# Designing a nanobody against a VapC45 PIN-like domain

The surface this nanobody covers lies near the C-terminal end of its target, a VapC45 PIN-like domain-containing protein from Actinomycetota. It consists of a helical stretch, where charged side chains surround small and hydrophobic ones, and a neighboring strand with exposed backbone groups. All structures and outcomes described here come from computation, and none has been measured in the laboratory.

Target sequence: MAARFFVDENDLALGKALAAMHDGVVYPGHPELPEVPRRTQDDLWLPVIGERQLVVITRDRRIRYRPVEKRAWVDHRVRGFVLTGTGSQSTTDSLAILERHWSALTALAEERPVGPWMHAVTTGSVREVDLS

Starting nanobody: DVQLVESGGGLVQPGGSLRLSCAYSGSGSRVFIVDWYRQAPGKERELVAGITSGSPNYADSTNYADSVKGRFTISRDSAKNTVYLQMNSLKPEDTAVYYCNANALVGLNVNNYWGQGTQVTVSS

Backbone model:
């Protein structure tokens, strides 16, 4: 089964760009995701993403540290990728990083169908984050 | 882990050609991207050319530094786990150590792995 991805509202333009390039990418307000309208808080969409078995892509590197969102991530067995690069983080730069790694992200999502997990994504790496 | 072995370097006159090879190996690894970098004496290491493996329904993609476009061609032979850099119309400014870099999934992580480099010298 091909992986399906969800891009959070932290960078909606990124979500729309990826959806235009790849099947199975959704974002807040997407017609195929009526449960997650625009402006839905993280602790409210994380359960939906877990239930729909979507793989999260986010630029919000702080999601690793916020206790409520991290707890919801773990509790709902969410799987996802967090872009953690420093410096300039435009939508264009984020898109380039994700396109560079797209085959690897897809492979990880297929090989790890059971969450919870999170990988940090930089230009040169995709590395597992310790959620303990 | 991933092991990378460059070969094909040497001394060549301006206008000549060389073909570099990067053979990669590693049990349990999946190589997604192979890049060639070069470093001339006193200069920073720079990207020369890269090849990214497509997904099952997409072809490989390639990219080149402006200074080598039209002269260098990167290609991949997946059956031999080897990436080639065909360098034509060589110039003295192409003189450098050329390094192969692989972006590969090993276990649950994607990292970069480097070869030891091969010297290319373009001199009359």
């Amino acid at each position: 089964m091909a992986a399906r991805f969800f891009v959070d509202e932290n960078d909606l333009a990124l979500g729309k760009a990826l959806a235009a390039m790849h099947d199975g990418v959704v974002y807040p307000g997407h017609p195929e995701l009526p449960e997650v309208p625009r402006r839905t808080q993280d602790d409210l969409w994380l359960p939906v993403i877990g239930e729909r078995q979507l793989v999260v892509i986010t630029r919000d590197r702080r999601i690793r540290y916020r206790p409520v969102e991290k707890r919801a991530w773990v509790d709902h067995r969410v799987r996802g990728f967090v872009l953690t690069g420093t410096g300039s983080q435009s939508t264009t730069d984020s898109l380039a990083i994700l396109e560079r790694h797209w085959s690897a992200l897809t492979a990880l999502a297929e090989e790890r169908p059971v969450g919870p997990w999170m990988h940090a994504v930089t230009t040169g790496s995709v590395r597992e984050v310790d959620l303990s | 882990d991933v092991q990378l072995v460059e070969s094909g370097g040497g001394l060549v006159q301006p206008g000549g050609s060389l073909r570099l090879s990067c053979a990669y190996s590693g049990s349990g690894s999946r190589v997604f991207i192979v890049d060639w970098y070069r470093q001339a004496p006193g200069k920073e290491r720079e990207l020369v050319a890269g090849i990214t493996s497509g997904s099952p329904n997409y072809a490989d993609s390639t990219n080149y530094a402006d200074s080598v476009k039209g002269r260098f061609t990167i290609s991949r032979d997946s059956a031999k786990n080897t990436v080639y850099l065909q360098m034509n119309s060589l110039k003295p400014e192409d003189t450098a150590v050329y390094y192969c870099n692989a972006n590969a999934l090993v276990g649950l992580n994607v990292n970069n792995y480097w070869g030891q480099g091969t010297q290319v010298t373009v001199s009359s």

Residues are numbered sequentially along each chain, rather than by an antibody numbering scheme. In the starting model, the binder's CDR1 loop addresses the helical stretch, while CDR3 reaches from there to the strand. Swaps are always in the binder, and each mutant is built from and compared with the running best, initially the starting nanobody.

## F32Y + N109D

This mutant is predicted to be very damaging. Beforehand, binder F32 in CDR1 rests against target S103 and A104, while binder N109 in CDR3 lies along target R127 and hydrogen-bonds to the backbone of target E128. Afterward, the complex cannot be modelled with confidence. Tyrosine adds a hydroxyl that may be hard to accommodate, and aspartate cannot donate a hydrogen bond as asparagine does. Either swap could be responsible.

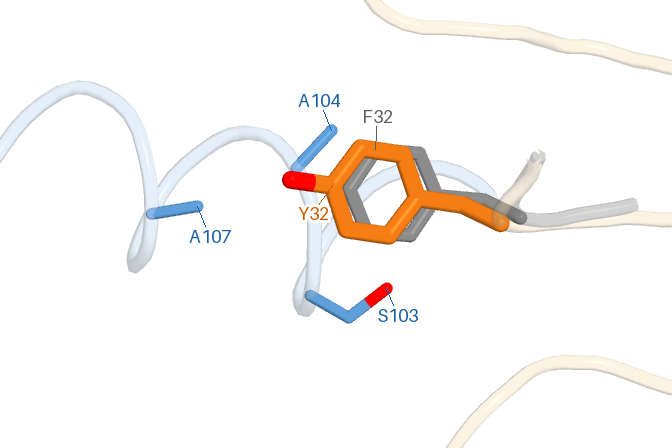
F32Y near target S103, A104 and A107, with the old side chain in gray, the new one in orange and target residues in blue. Throughout, dashed lines are the polar contacts of just the one model drawn; the text counts only contacts that most of the models share.

## I33D + S55N

The pair scores below the running best. Binder I33 in CDR1 lies against target R100, whereas aspartate only grazes target R100 and H101. In CDR2, the swap at position 55 trades a faint contact with target S103 for one with target E110. Binder N103 and N112 also lose their hydrogen bonds to the backbone of target G124. Reduced nonpolar contact at position 33 is a plausible cause, although the swaps cannot be separated.

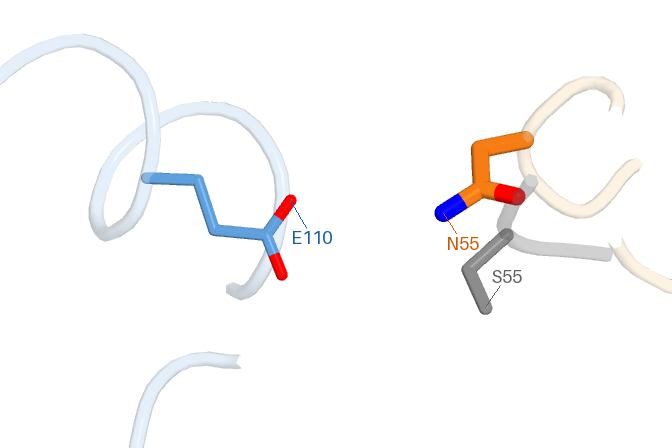
S55N near target E110, with the old binder laid onto the new pose.

## D35Y

This swap is expected to hurt considerably. Binder D35, at the end of CDR1, forms a salt bridge with target R100. Tyrosine still hydrogen-bonds to that arginine, but it is neutral and much larger, and binder N103 and N112 lose their bonds to target G124. A compact negative charge appears to suit this position better than a bulky polar ring.

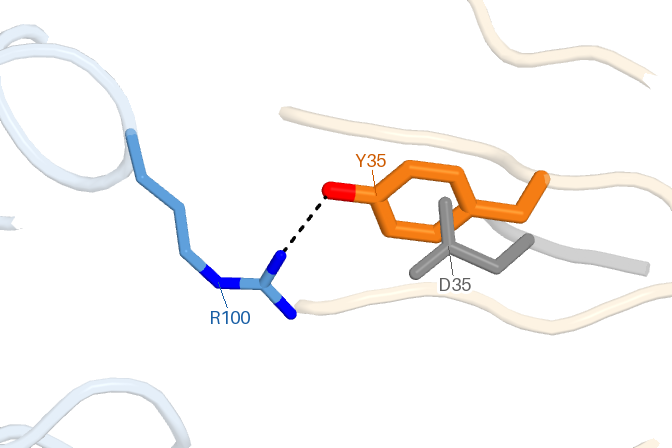
D35Y beside target R100.

## L108G

The mutant is predicted to bind far more weakly. Binder L108 in CDR3 leans on target R112 with its side chain and hydrogen-bonds to target H119 through its backbone. With glycine, no reliable binding mode emerges. Glycine could in principle keep the backbone bond, so the likely costs are the missing hydrophobic surface and a floppier loop.

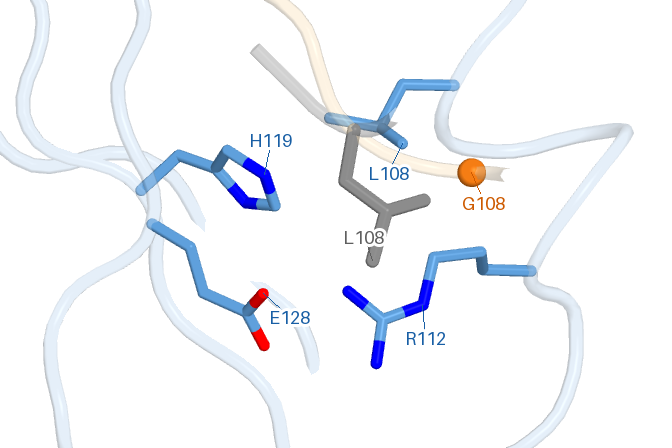
L108G among target L108, R112, H119 and E128.

## R30V

Valine here is predicted to be very harmful. Binder R30 in CDR1 forms a salt bridge with target E111, and without the arginine the placement of the nanobody becomes uncertain. Valine has neither the reach nor the charge to engage a glutamate, which suggests that this ion pair helps anchor CDR1.

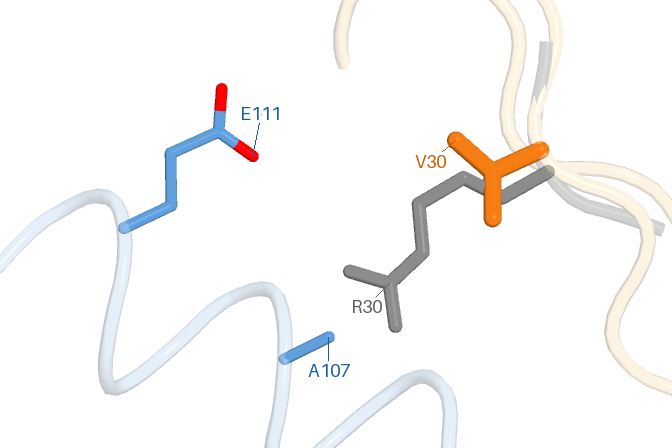
R30V near target A107 and E111.

## I33E

This mutant scores far below the running best. The contact of binder I33 with target R100 gives way to a complex with no dependable geometry. Glutamate might seem a natural partner for arginine, but that arginine is already paired with binder D35. Position 33 probably serves instead to cover part of it with nonpolar surface.

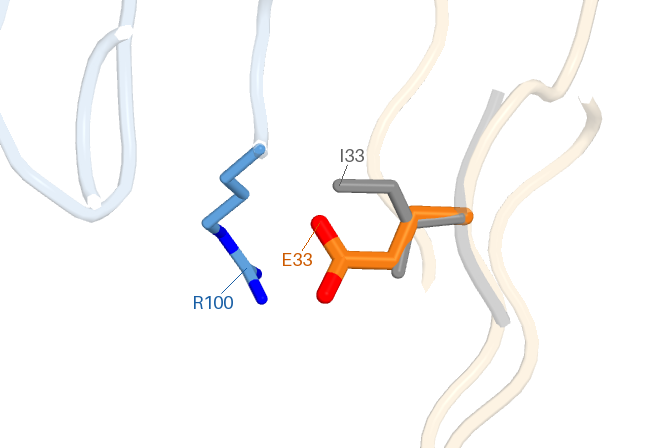
I33E near target R100, with the mutant laid onto the earlier design's pose.

## L105F

Phenylalanine is expected to hurt a great deal. Binder L105 in CDR3 makes a leucine-to-leucine contact with target L108, while the mutant cannot be placed on the target with confidence. The swap preserves hydrophobic character, so shape is the more likely problem: a rigid ring may not fit against the helix where a branched chain does.

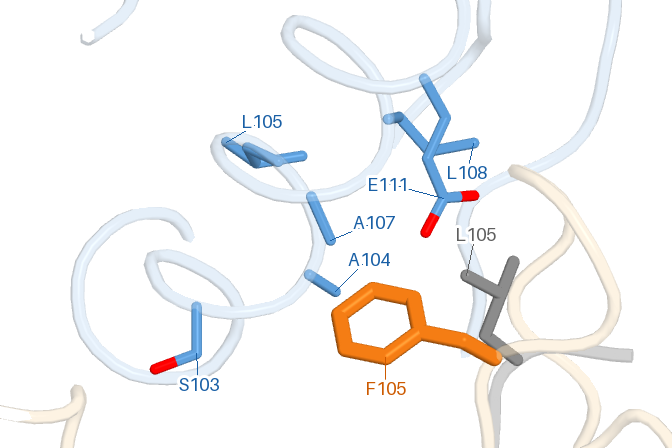
L105F near target S103, A104, L105, A107, L108 and E111, with the mutant laid onto the earlier design's pose.

## N103L

The prediction for this swap is weaker binding. Binder N103 in CDR3 hydrogen-bonds to the backbone of target G124. Leucine is similar in size but has no polar side-chain atoms, and it settles against target H101 instead. The new nonpolar contact apparently does not repay the lost hydrogen bond.

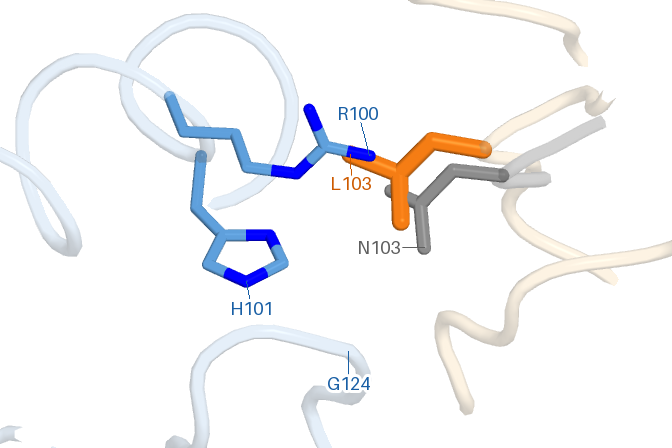
N103L near target R100, H101 and G124.

## I33L

Leucine at position 33 is predicted to be harmful. It contacts target R100 just as isoleucine does, yet binder N103 and N112 no longer bond to the backbone of target G124. The local contact does not explain the result. Moving the side-chain branch away from the backbone may shift the fit enough to disturb CDR3.

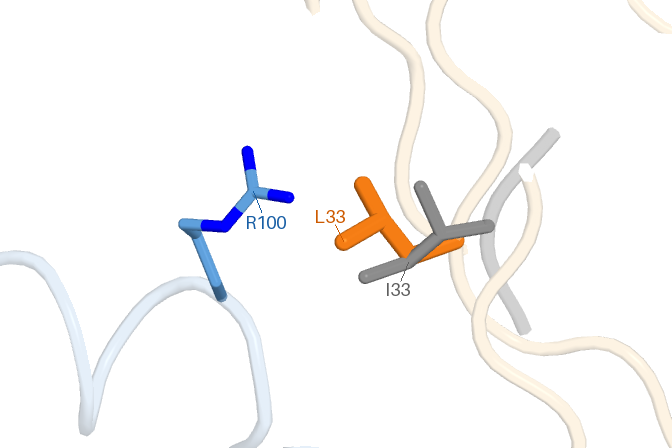
I33L beside target R100.

## S55L + N111Y

Together these swaps score below the running best. Binder S55 scarcely reaches target S103, whereas leucine makes fuller contact with target S103 and T106. Binder N111 in CDR3 hydrogen-bonds to target R127, while tyrosine merely lies against it. The bonds from binder N103 and N112 to target G124 disappear too. Added bulk seems a poor exchange for these polar interactions, though neither swap can be singled out.

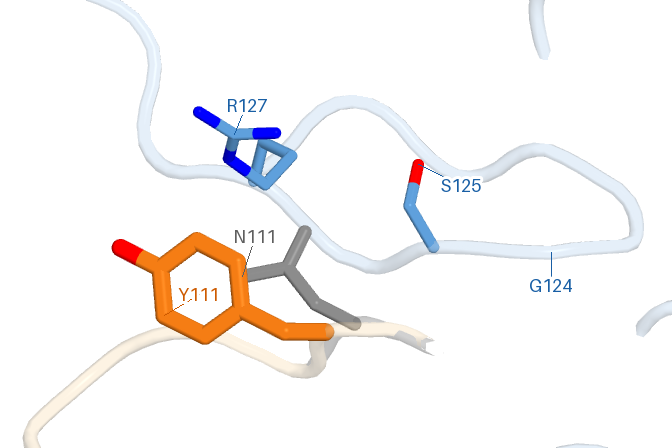
N111Y near target G124, S125 and R127.

## I33V + T52F

This combination is predicted to be advantageous. Valine preserves the contact of position 33 with target R100 and, like isoleucine, branches next to the backbone. In CDR2, binder T52 only brushes target R100, but phenylalanine spreads across target E99 and R100. Binder N103 gains a hydrogen bond to target R100 and a contact with target H101, while binder N112 loses its bond to target G124.

Long charged side chains have nonpolar stems that an aromatic ring can cover, which offers a plausible explanation. The credit nevertheless belongs to the pair, and both swaps are carried into the new running best.

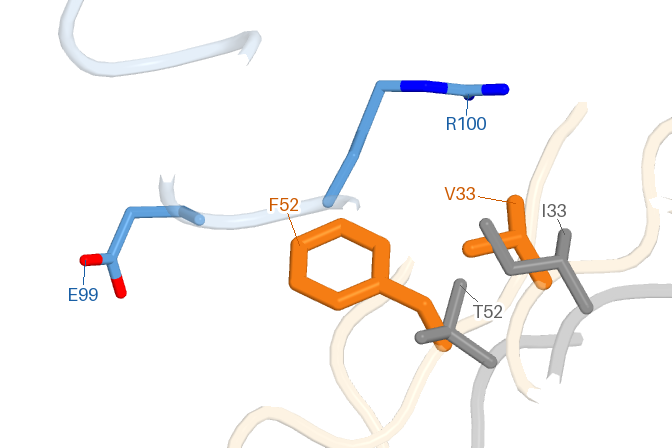
T52F and I33V beside target E99 and R100.

## F52E + V110N

The mutant is predicted to bind much more weakly than the new running best. Glutamate replaces the contacts of binder F52 with target E99 and R100 by a hydrogen bond to target S103. In CDR3, asparagine keeps the backbone pairing and side-chain contact of binder V110 with target V126, and adds a bond to target H101 and a contact with target A104.

Elsewhere, binder N103 switches its bond from target R100 to H101, and binder N112 bonds to target R100. Binder V33 loses touch with that arginine, and binder S53 loses its backbone bond to target S103. The new polar contacts seem unable to make up for the lost nonpolar cover.

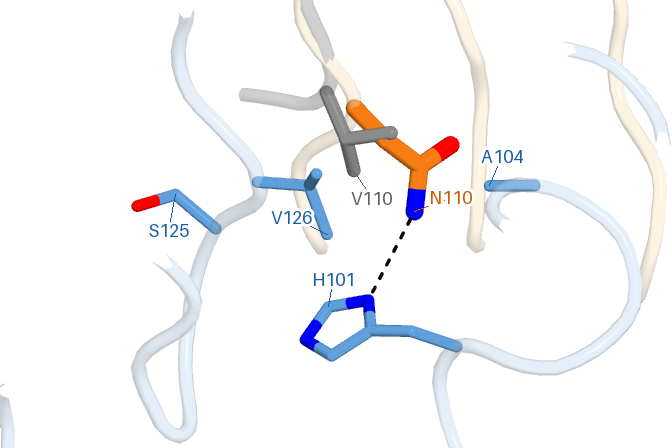
V110N among target H101, A104, S125 and V126.

## F32L + L108G

These swaps are predicted to be highly damaging. Binder F32 originally covers target S103 and A104, and binder L108 engages target R112 and H119, but the mutant yields no trustworthy arrangement. L108G alone caused a large predicted loss in the starting design and may suffice here, so little can be concluded about F32L.

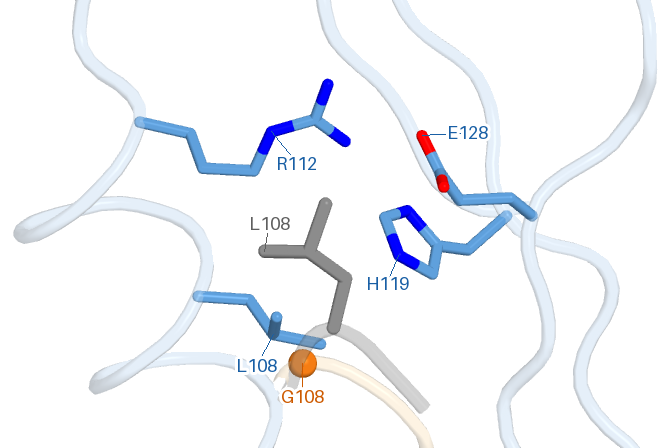
L108G near target L108, R112, H119 and E128, with the mutant laid onto the earlier design's pose.

## N109F

Phenylalanine at position 109 scores far below the running best. Binder N109 lies along target R127 and bonds to the backbone of target E128, whereas the mutant's position on the target is unresolved. Both replacements tried here, aspartate and phenylalanine, lack a side-chain hydrogen-bond donor. That may be the common problem, although only phenylalanine is tested alone.

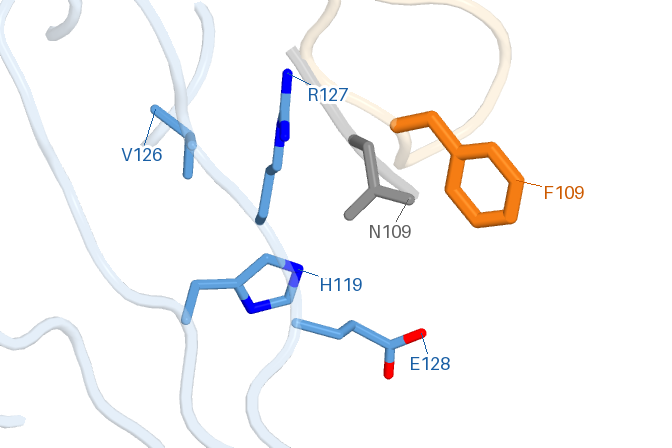
N109F near target H119, V126, R127 and E128, with the mutant laid onto the earlier design's pose.

## V33E

This swap is expected to hurt severely. Binder V33 sits against target R100, and glutamate again leaves the complex without a credible model. The same outcome in a second background strengthens the inference that position 33 needs a compact nonpolar residue, despite the positive charge facing it.

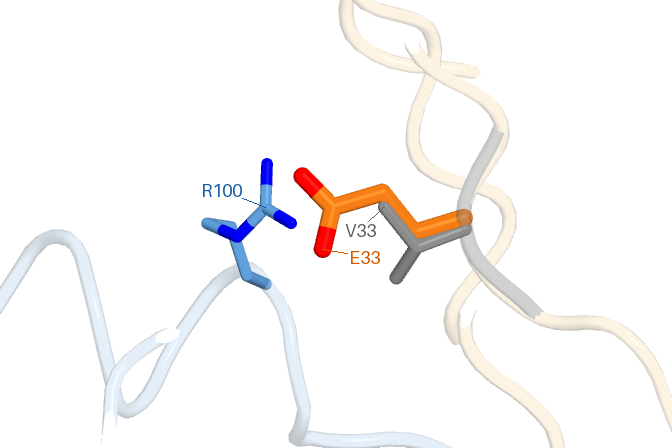
V33E near target R100, with the mutant laid onto the earlier design's pose.

## G54A

Alanine is predicted to be helpful. Binder G54 in CDR2 hydrogen-bonds through its backbone to target S103. Alanine keeps that bond and brings a methyl group against target W102. It probably fills a small space beside the tryptophan and may also steady the loop. G54A joins I33V and T52F in the running best.

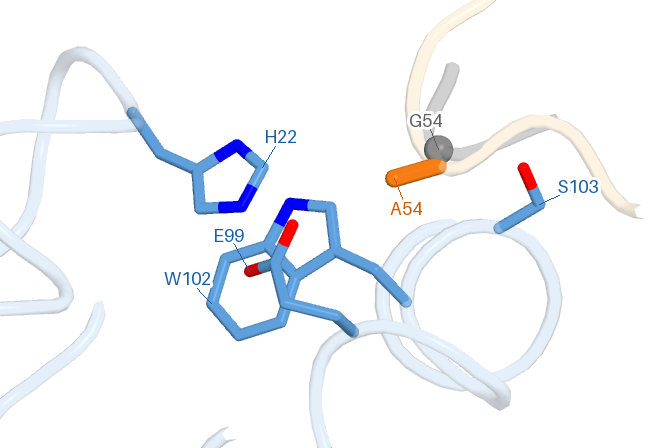
G54A near target H22, E99, W102 and S103.

## F52E

On its own, this swap is predicted to be very harmful. Where binder F52 covers target E99 and R100, glutamate makes only glancing contact with them and with target S103. Binder A54 loses its backbone bond to target S103, and binder N103 its bond to target R100. Losing the ring and placing an acid near target E99 may both contribute. The large predicted loss also means that the earlier F52E + V110N result need not implicate V110N.

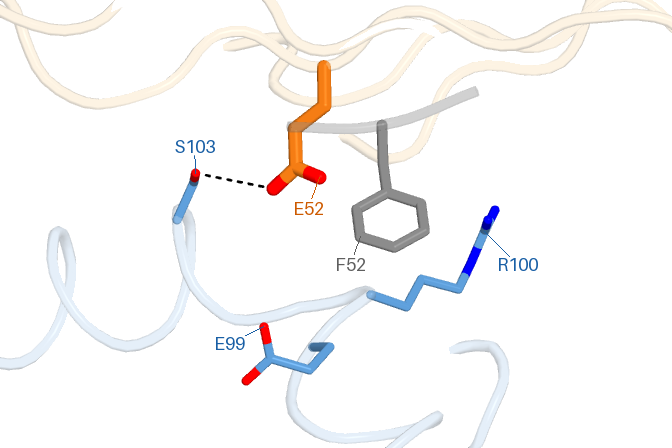
F52E near target E99, R100 and S103.

## The resulting design

The best design overall carries I33V + T52F + G54A. It scores far above the starting nanobody, and its interface is modelled with confidence.

Final nanobody: DVQLVESGGGLVQPGGSLRLSCAYSGSGSRVFVVDWYRQAPGKERELVAGIFSASPNYADSTNYADSVKGRFTISRDSAKNTVYLQMNSLKPEDTAVYYCNANALVGLNVNNYWGQGTQVTVSS

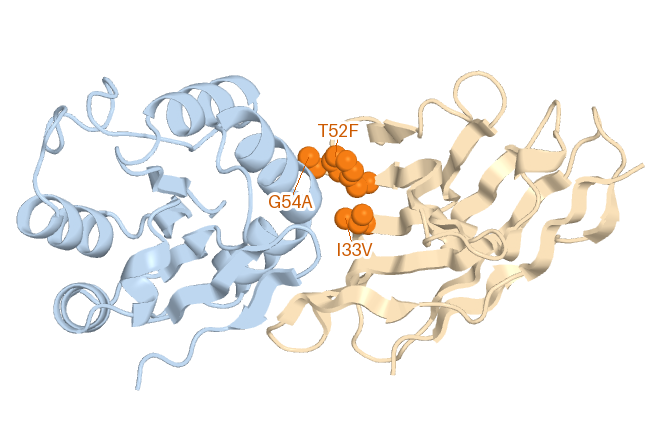
The final complex, with the target in pale blue, the binder in pale orange and the side chains that differ from the start as orange spheres.

## What this target wants from a binder

The predictions favor surrounding target R100 with complementary chemistry: an acid at binder position 35, a compact β-branched hydrophobe at 33, an aromatic ring at 52 and a hydrogen-bonding amide at 103. Along the same helical stretch, they favor alanine at binder position 54 against target W102, arginine at 30 opposite target E111 and leucine at 105 against target L108. Binder F32 remains over target S103 and A104, although it is never changed alone.

Toward the strand, the models favor keeping binder L108 against target R112 and binder N109 bonded to the backbone of target E128. Binder V110 pairs with target V126 and binder N111 bonds to target R127, with less direct evidence that those side chains are required.

The predictions argue against acids at binder positions 33 and 52, large rings at 35, 105 and 109, and glycine at 108. They favor adding nonpolar contact in CDR2 while preserving the existing salt bridges and the fit of CDR3 along the strand.